# Side-chain changes at a nanobody interface with RsfS

The target was the ribosomal silencing factor RsfS from Cyanobacteriota. The nanobody was directed at a site combining an aromatic-rich helical stretch, neighbouring loops, and strands bearing both hydrophobic and charged side chains.

Target sequence: MRDRDQLNQSSTIATNPEAQGESQRLAWTIAQAASELQAEDIVLLQVTEVSYLADYFILATGNSKTQVRAISDAIQAKVASQTQQHPVRMEGQAERNWILQDYGDAIAHILLPEEREFYNIEAFWGHAERIDFQST

Starting nanobody: EVQLVESGGGLVQPGRSLTLSCAASGFTIGNYPAGWYRQAPGKQRELVAAIDDGNTNYADSVKGRFTISRDNAKNSIYLQMNSLRPEDTALYYCARIDPRATPSDTVWGQGTQVTVSS

Here is the predicted structure of the unmutated complex.
């Protein structure tokens, strides 16, 4: 149903799958795949205006190396099926304490909690628009 | 060949100021997110201040007292630390982050000790 009041409310809550732009849709797809694998603390940082390296950084925490791999695999599968895109580069697949998938306009980081706490890379873009992802 | 070298640490009294310097070689510091981390005895290393393309961010414990800056002509970043407290005592590290890489590409300096004696 096209309830305008609900759409207005959704703009204040970080669940916006119909957002414009191919890079935003890609970032959303990454976040949703991570959420389906029960990743924790899924965050999208819109860095278009504060960094020319990408439009989005997506961070997701897996609580074990097995879950980090599973999240990474799920992201690749969902992005391929929904957008026909593949990472231009990946790192960390063997170690699985921090897996990176670089799609150009969006960069996904899937990491163990201790890696995320130690490096705290999201603090580097504290002025970027931050979206705490909730798939519900 | 890629290096970060910190300097300017020392022993200071509470309430005084110090400026830390971090000189980069083998790469252009201005092309990367960079920051200062610190590690107090018995504690985890923590990010203190970050800079990327003029945008800065600070840990809550140092906000209003510490200022990170960059001088591209000297290929360096700095940490101005004012109103120092004993709890600021730590080994301070300069770091370069590559957001298109995992943390194995982080470049660390060797650290410079700051001691604030009561």
């Amino acid at each position: 149903m096209r309830d305008r009041d609900q759409l207005n409310q959704s703009s204040t809550i970080a669940t916006n799958p119909e957002a414009q732009g191919e890079s935003q849709r890609l970032a959303w797809t990454i976040a949703q795949a991570a959420s389906e694998l029960q990743a924790e603390d899924i965050v999208l940082l819109q860095v278009t205006e504060v960094s020319y390296l990408a439009d989005y950084f997506i961070l997701a925490t897996g609580n074990s190396k097995t879950q980090v791999r599973a999240i990474s695999d799920a992201i690749q599968a969902k992005v391929a099926s929904q957008t026909q895109q593949h990472p231009v580069r990946m790192e960390g697949q063997a170690e699985r304490n921090w897996i990176l998938q670089d799609y150009g306009d969006a960069i996904a980081h899937i990491l163990l909690p201790e890696e995320r706490e130690f490096y705290n890379i999201e603090a580097f873009w504290g002025h970027a628009e931050r979206i705490d992802f909730q798939s519900t | 060949e890629v290096q970060l070298v910190e300097s300017g640490g020392g022993l200071v009294q509470p309430g005084r100021s110090l400026t830390l310097s971090c000189a980069a070689s083998g790469f252009t510091i201005g092309n990367y997110p960079a920051g200062w981390y610190r590690q107090a005895p018995g504690k985890q290393r923590e990010l203190v201040a970050a800079i990327d393309d003029g945008n800065t961010n600070y840990a809550d414990s140092v906000k209003g007292r510490f200022t990170i800056s960059r001088d591209n002509a000297k290929n360096s970043i700095y940490l101005q630390m004012n109103s120092l407290r004993p709890e600021d005592t730590a080994l301070y590290y300069c770091a370069r982050i590559d957001p298109r890489a995992t943390p194995s590409d982080t470049v660390w300096g060797q650290g410079t000790q700051v001691t604030v004696s009561s």

All structures were predicted, and every binding outcome was inferred from them, not measured. Residues are numbered sequentially along each chain, not by an antibody scheme. Each trial modified the baseline, meaning the best design so far.

## Trial 1: A34M and T102P

With A34M in CDR1 and T102P in CDR3, the nanobody was predicted to bind more weakly than the starting design. Binder Thr102 had hydrogen-bonded to target Glu91 through backbone and side chain and rested against target Trp98; proline, which donates no hydrogen bonds, kept only packing with Glu91. Binder residue 34 merely grazed target Phe124 in both forms. Neither change could be blamed separately.

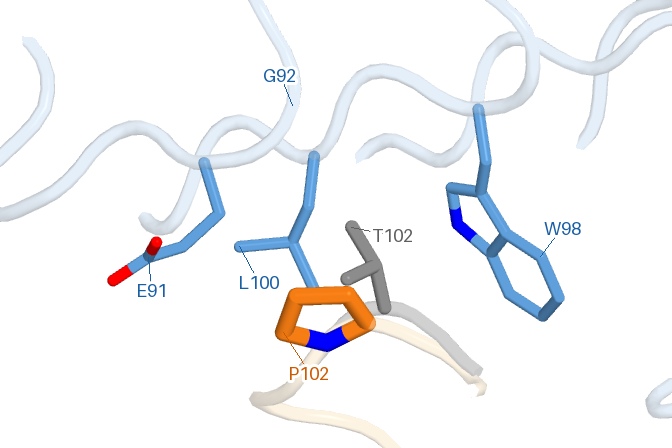
T102P is shown with the old side chain in gray, the new in orange, and target Glu91, Trp98 and Leu100 in blue. Throughout, dashed lines are the polar contacts of just the one model drawn; the text counts only contacts that most of the models share.

## Trial 2: R100E and P103L

The CDR3 changes R100E and P103L greatly underperformed in silico, yielding no reliable binding geometry. Binder Arg100 had formed a salt bridge with target Asp102 and hydrogen bonds to the target backbone at Leu53 and Gly104, while binder Pro103 lay against target Trp98 and Tyr119. Reversing the charge near Asp102 plausibly contributed.

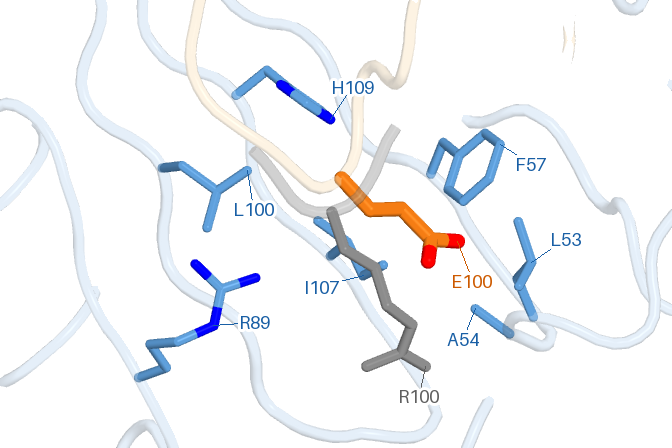
R100E is laid onto the earlier design's pose, near target Leu53, Arg89 and Ile107.

## Trial 3: P33F and D105Y

Weaker binding was predicted for P33F in CDR1 with D105Y in CDR3. The phenylalanine kept proline's contacts with target Phe124 and Trp125, and the tyrosine replaced a like-charge approach to target Glu91 with packing. However, binder Tyr37 lost contact with Phe124 and binder Asp52 lost its hydrogen bond to Trp125, suggesting that added bulk disturbed the surrounding fit.

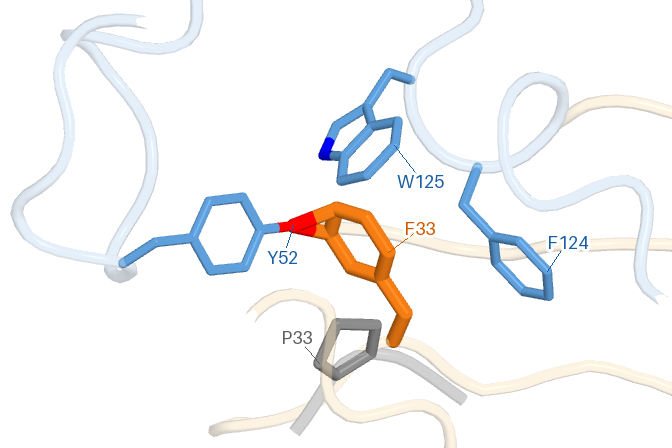
P33F appears beside target Tyr52, Phe124 and Trp125.

## Trial 4: R100D and T102I

Combining R100D and T102I in CDR3 made predicted binding much weaker. The aspartate still touched target Leu53 but lacked arginine's bonds to target Asp102, Leu53 and Gly104. Isoleucine preserved threonine's packing and backbone bond to target Glu91, losing the hydroxyl bond. The depleted polar network probably explained the decline.

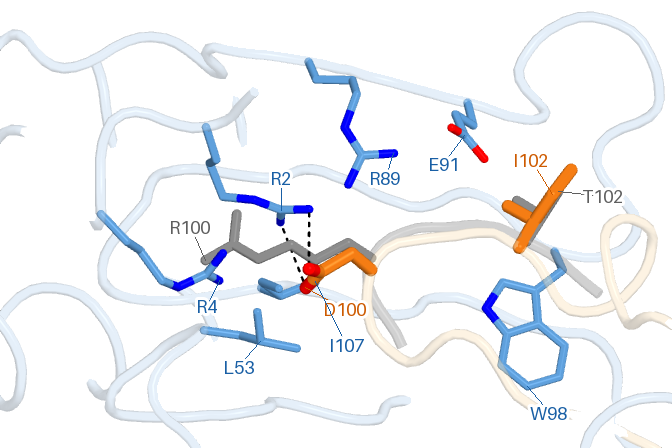
R100D and T102I are drawn with target Leu53, Arg89, Glu91 and Trp98.

## Trial 5: A101K and P103D

The CDR3 pair A101K and P103D underperformed severely in silico and could not be placed confidently on the target. Binder Ala101 had lightly touched target Arg89, Glu91, Leu100 and His109. Lysine may have been too long for that space, and aspartate may have poorly suited the aromatic surface beneath binder Pro103.

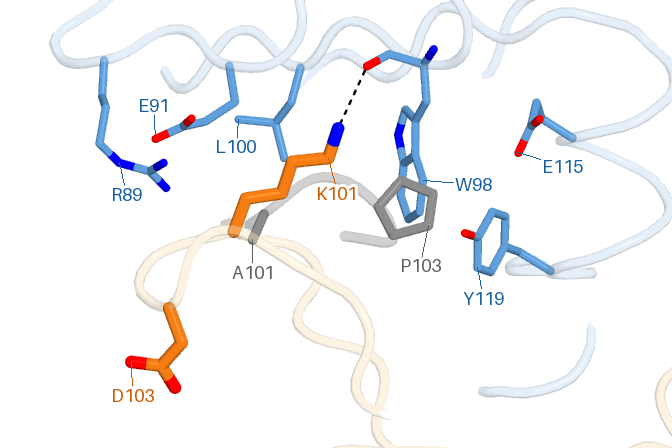
A101K and P103D are shown among target Arg89, Glu91, Trp98 and Tyr119.

## Trial 6: A101S and D105R

With A101S and D105R in CDR3, the nanobody was predicted to bind more tightly, and both changes entered the baseline. Serine's small hydroxyl turned alanine's marginal contact with target Glu91 into a hydrogen bond. Binder Arg105 made no persistent contact, but replacing aspartate removed a negative charge near that same glutamate. Either effect could have helped.

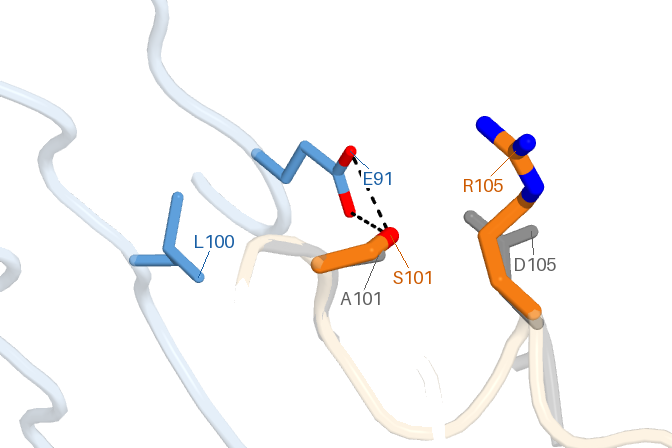
A101S and D105R appear with target Glu91 and Leu100.

## Trial 7: I97T and S104N

I97T and S104N, both in CDR3, greatly underperformed the new baseline in silico. Binder Ile97 had packed against target Phe124, and binder Ser104 had only brushed target Glu91. A hydroxyl beside the phenyl ring may have been unfavourable, but the modelled complex was too uncertain to tell.

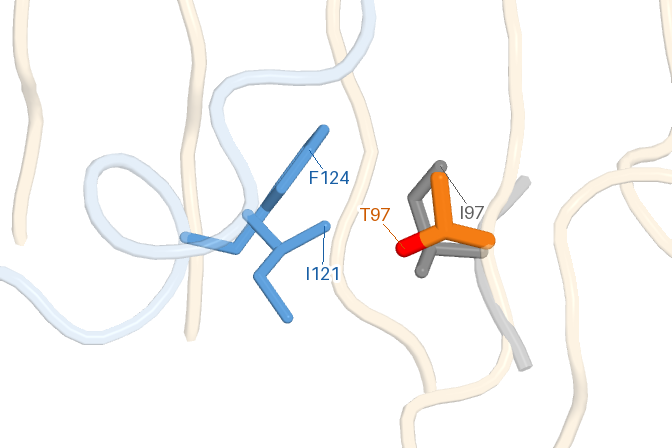
I97T is shown near target Ile121 and Phe124.

## Trial 8: R100L and S101N

Much weaker binding was predicted for the CDR3 changes R100L and S101N. Leucine retained arginine's packing against target Leu53 and Ile107 but not its salt bridge, suggesting that hydrophobic contact alone was insufficient. The asparagine bonded to target Trp125 instead of Glu91, and binder Tyr37 lost its contacts with target Tyr119 and Phe124.

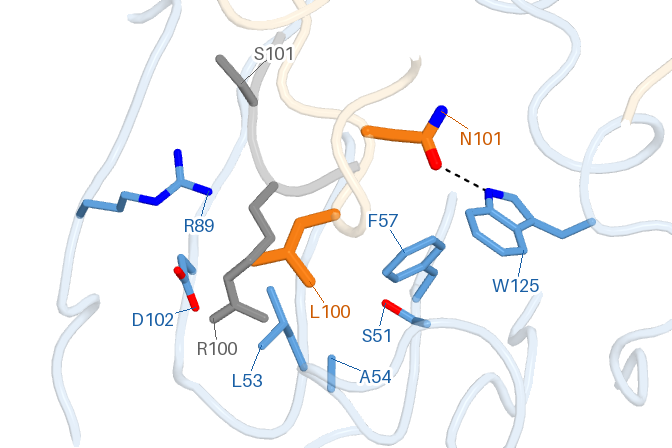
R100L and S101N are drawn with target Leu53, Arg89, Asp102 and Trp125.

## Trial 9: S101P and T102P

Introducing S101P and T102P into CDR3 sharply weakened predicted binding and left no dependable model of the complex. Both original residues had hydrogen-bonded to target Glu91. The prolines removed those donors and, next to binder Pro103, may have overconstrained the loop.

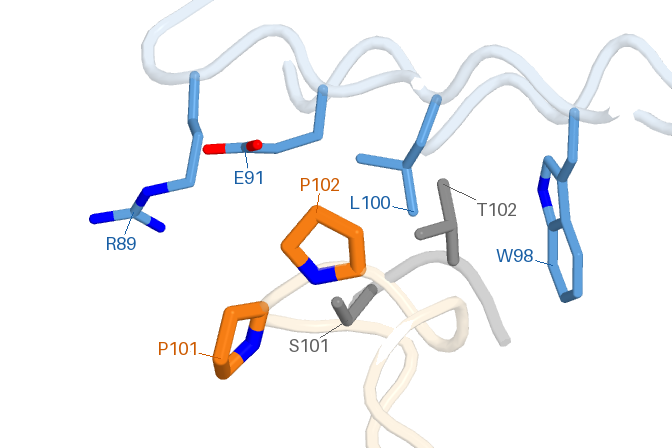
S101P and T102P appear near target Arg89, Glu91 and Trp98.

## Trial 10: P99Y and T102H

The CDR3 variant carrying P99Y and T102H underperformed by a wide margin in silico. Binder Pro99 had packed against target Trp125, whereas tyrosine also reached target Phe57, Ile121 and Phe124. Histidine exchanged threonine's side-chain bond to target Glu91 for one to the backbone of target Trp98. Binder Tyr37, Leu47 and Asp52 lost contacts, so the larger residues may have displaced other parts of the interface.

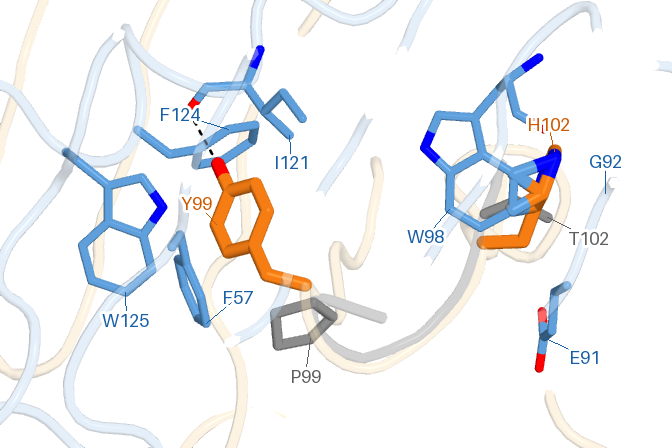
P99Y and T102H are shown with target Phe57, Glu91, Trp98, Ile121 and Trp125.

## Trial 11: R100V and P103F

With R100V and P103F in CDR3, the design was predicted to bind far more weakly, and its position on the target was uncertain. Short, uncharged valine could not reproduce arginine's salt bridge to target Asp102. Phenylalanine may also have crowded target Trp98 and Tyr119, where proline had rested.

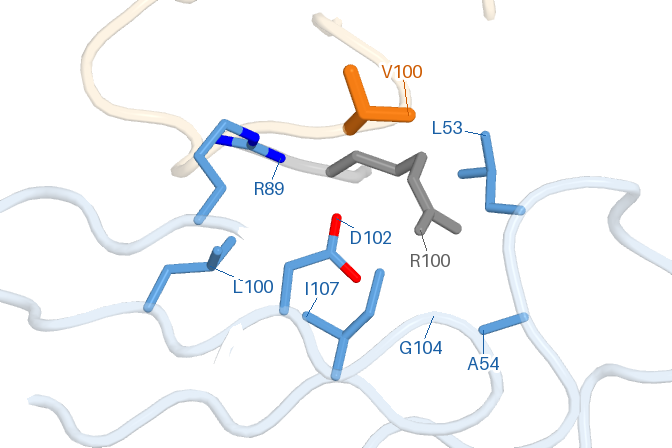
R100V is drawn near target Leu53, Asp102, Gly104 and Ile107.

## Trial 12: D52L and I97V

D52L in CDR2 with I97V in CDR3 performed about as well as the baseline in silico and was not carried forward. Leucine replaced aspartate's hydrogen bond to target Trp125 with packing, while valine maintained isoleucine's contact with target Phe124. Both positions appeared to allow some variation.

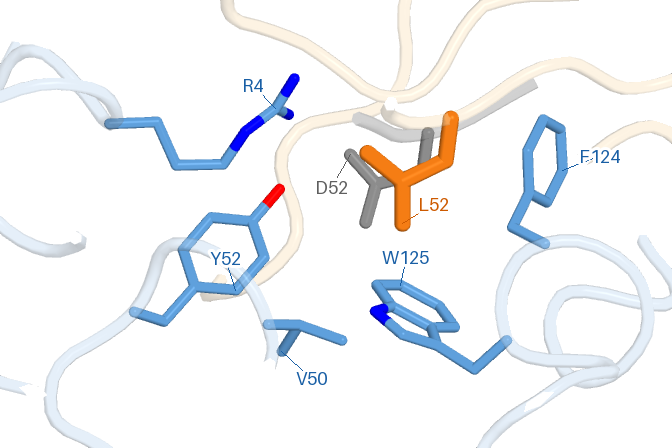
D52L appears beside target Val50, Tyr52, Phe124 and Trp125.

## Trial 13: P33A and T102P

Predicted binding was much weaker with P33A in CDR1 and T102P in CDR3. Alanine kept contact with target Phe124 but lost Trp125. The new proline packed against target Glu91 without threonine's hydrogen bonds or its contact with target Trp98, and binder Ser101 also lost its Glu91 bond. Losses in both loops may have added up.

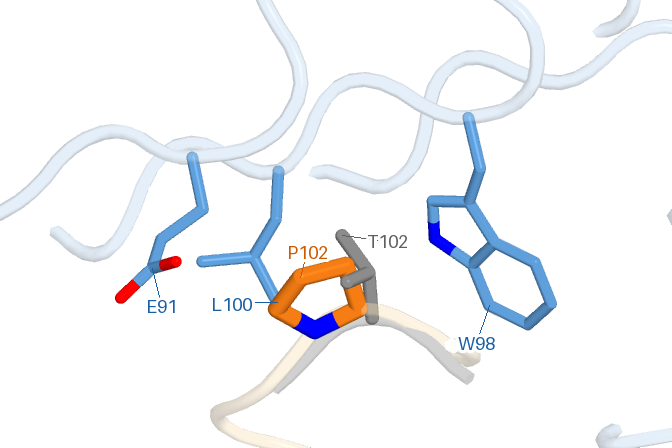
T102P is shown beside target Glu91, Trp98 and Leu100.

## Trial 14: P33T and R100W

P33T in CDR1 with R100W in CDR3 underperformed heavily in silico, and no trustworthy pose emerged. Threonine put a polar group where proline had met target Phe124 and Trp125. Tryptophan, bulky and neutral, was probably a poor substitute for arginine opposite target Asp102.

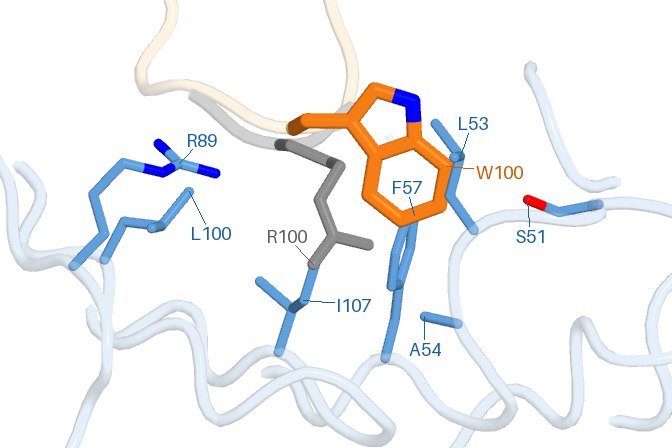
R100W is drawn among target Leu53, Phe57, Arg89 and Ile107.

## Trial 15: A50E and R100T

The design with A50E in CDR2 and R100T in CDR3 was predicted to bind much more weakly, with its orientation unresolved. Glutamate added size and charge where binder Ala50 had lain against target Phe124, and threonine lacked arginine's reach and charge. Either change could have been responsible.

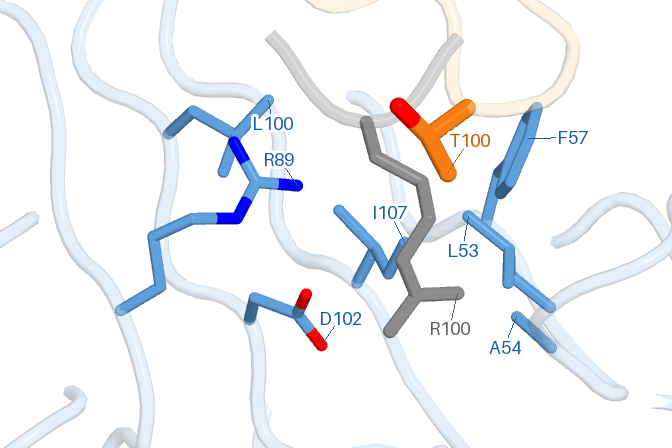
R100T appears near target Leu53, Arg89, Asp102 and Ile107.

## Trial 16: D52N and T102P

D52N in CDR2 with T102P in CDR3 outperformed the baseline in silico, and both were kept. Asparagine traded aspartate's bond to target Trp125 for one to the target backbone at Phe124, and touched target His127. The proline gave up threonine's bonds to target Glu91 but settled against target Trp98, His109 and Ile121. Binder Gln44 also gained a bond to the backbone of target Glu114.

In trials 1 and 13, this proline had packed only against Glu91. Its value therefore seemed to depend on the accompanying change and on how the loop was seated.

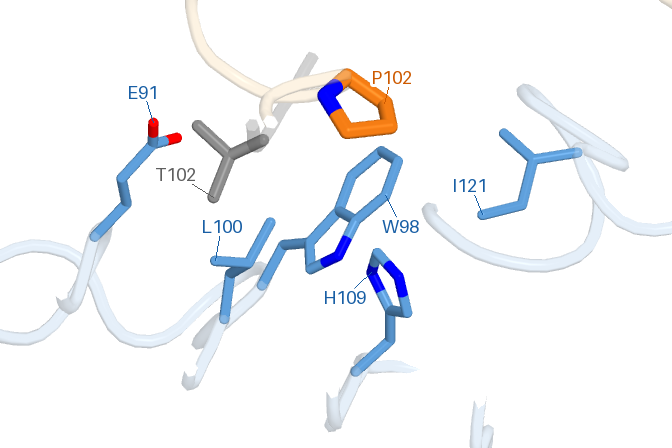
T102P is shown with target Glu91, Trp98, His109 and Ile121.

## Trial 17: A34V and P103E

Far weaker binding was predicted for A34V in CDR1 with P103E in CDR3. Binder residue 34 remained peripheral to target Phe124. Binder Pro103 had contacted target Trp98 and Leu100, whereas glutamate kept only Trp98 and approached target Glu115. Charge repulsion and reduced hydrophobic packing were likely causes.

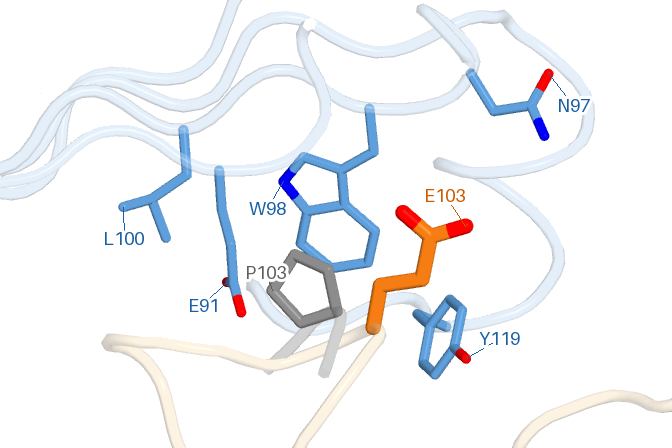
P103E is drawn beside target Glu91, Trp98, Leu100 and Tyr119.

## Trial 18: I97A and P103I

With I97A and P103I in CDR3, the nanobody was predicted to bind more tightly and became the baseline. Alanine, though smaller, still contacted target Phe124. Isoleucine kept proline's packing against target Trp98 and Leu100 and extended it to target Glu91. Binder Pro102 gained contacts with target Leu100 and Tyr119, and binder Thr106 bonded to Tyr119. The loop appeared to fit more closely, although neither change was tested alone.

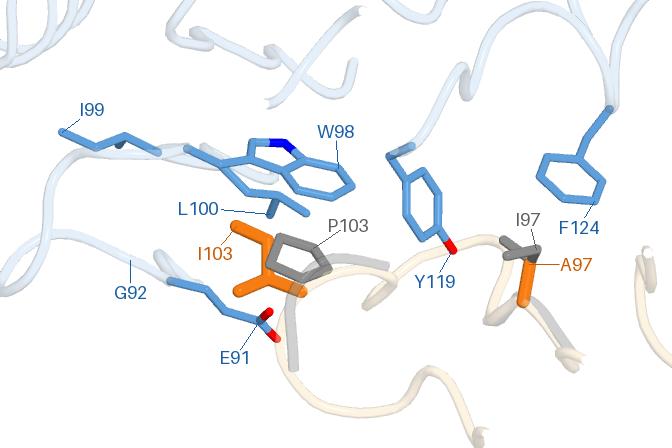
P103I and I97A appear with target Glu91, Trp98, Leu100, Tyr119 and Phe124.

## The resulting design

The best design came from trial 18 and carried D52N, I97A, A101S, T102P, P103I and D105R. It was predicted to bind far more tightly than the starting nanobody, with a confidently modelled interface.

Final sequence: EVQLVESGGGLVQPGRSLTLSCAASGFTIGNYPAGWYRQAPGKQRELVAAINDGNTNYADSVKGRFTISRDNAKNSIYLQMNSLRPEDTALYYCARADPRSPISRTVWGQGTQVTVSS

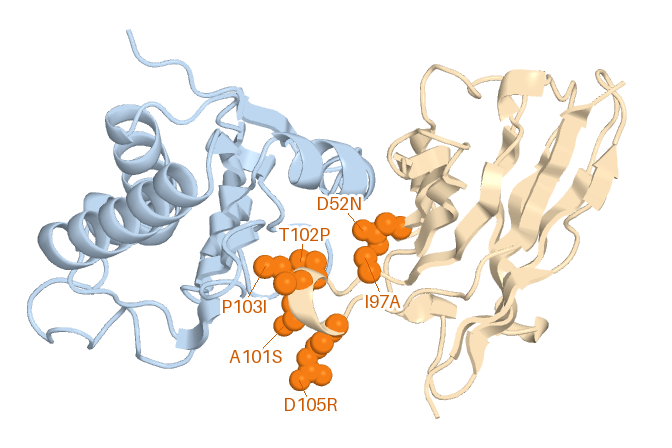
The final complex shows the target in pale blue and the binder in pale orange, with side chains that differ from the start as orange spheres.

## What the predictions favoured

The predictions favoured arginine at binder position 100, reaching target Asp102 and the backbone of target Gly104. Every variant replacing it fared far worse, although each carried a second change. Near target Glu91, the preferred combination was a small hydrogen-bond donor at binder position 101 and no acidic residue at 105. Nonpolar residues at binder positions 102 and 103 suited the surface around target Trp98 and Leu100, though proline at 102 was favoured only once paired with D52N.

The target's aromatic patch of Phe118, Tyr119, Phe124 and Trp125 was covered by binder framework residues Tyr37 and Trp108 and by compact nonpolar side chains at binder positions 33, 50, 97 and 99. Binder Asn52 and Asn57 added hydrogen bonds to the adjoining target backbone. The predictions disfavoured designs with acidic residues at binder positions 50, 100 or 103, or with large aromatics at 33 or 99, even where a larger side chain made additional contacts.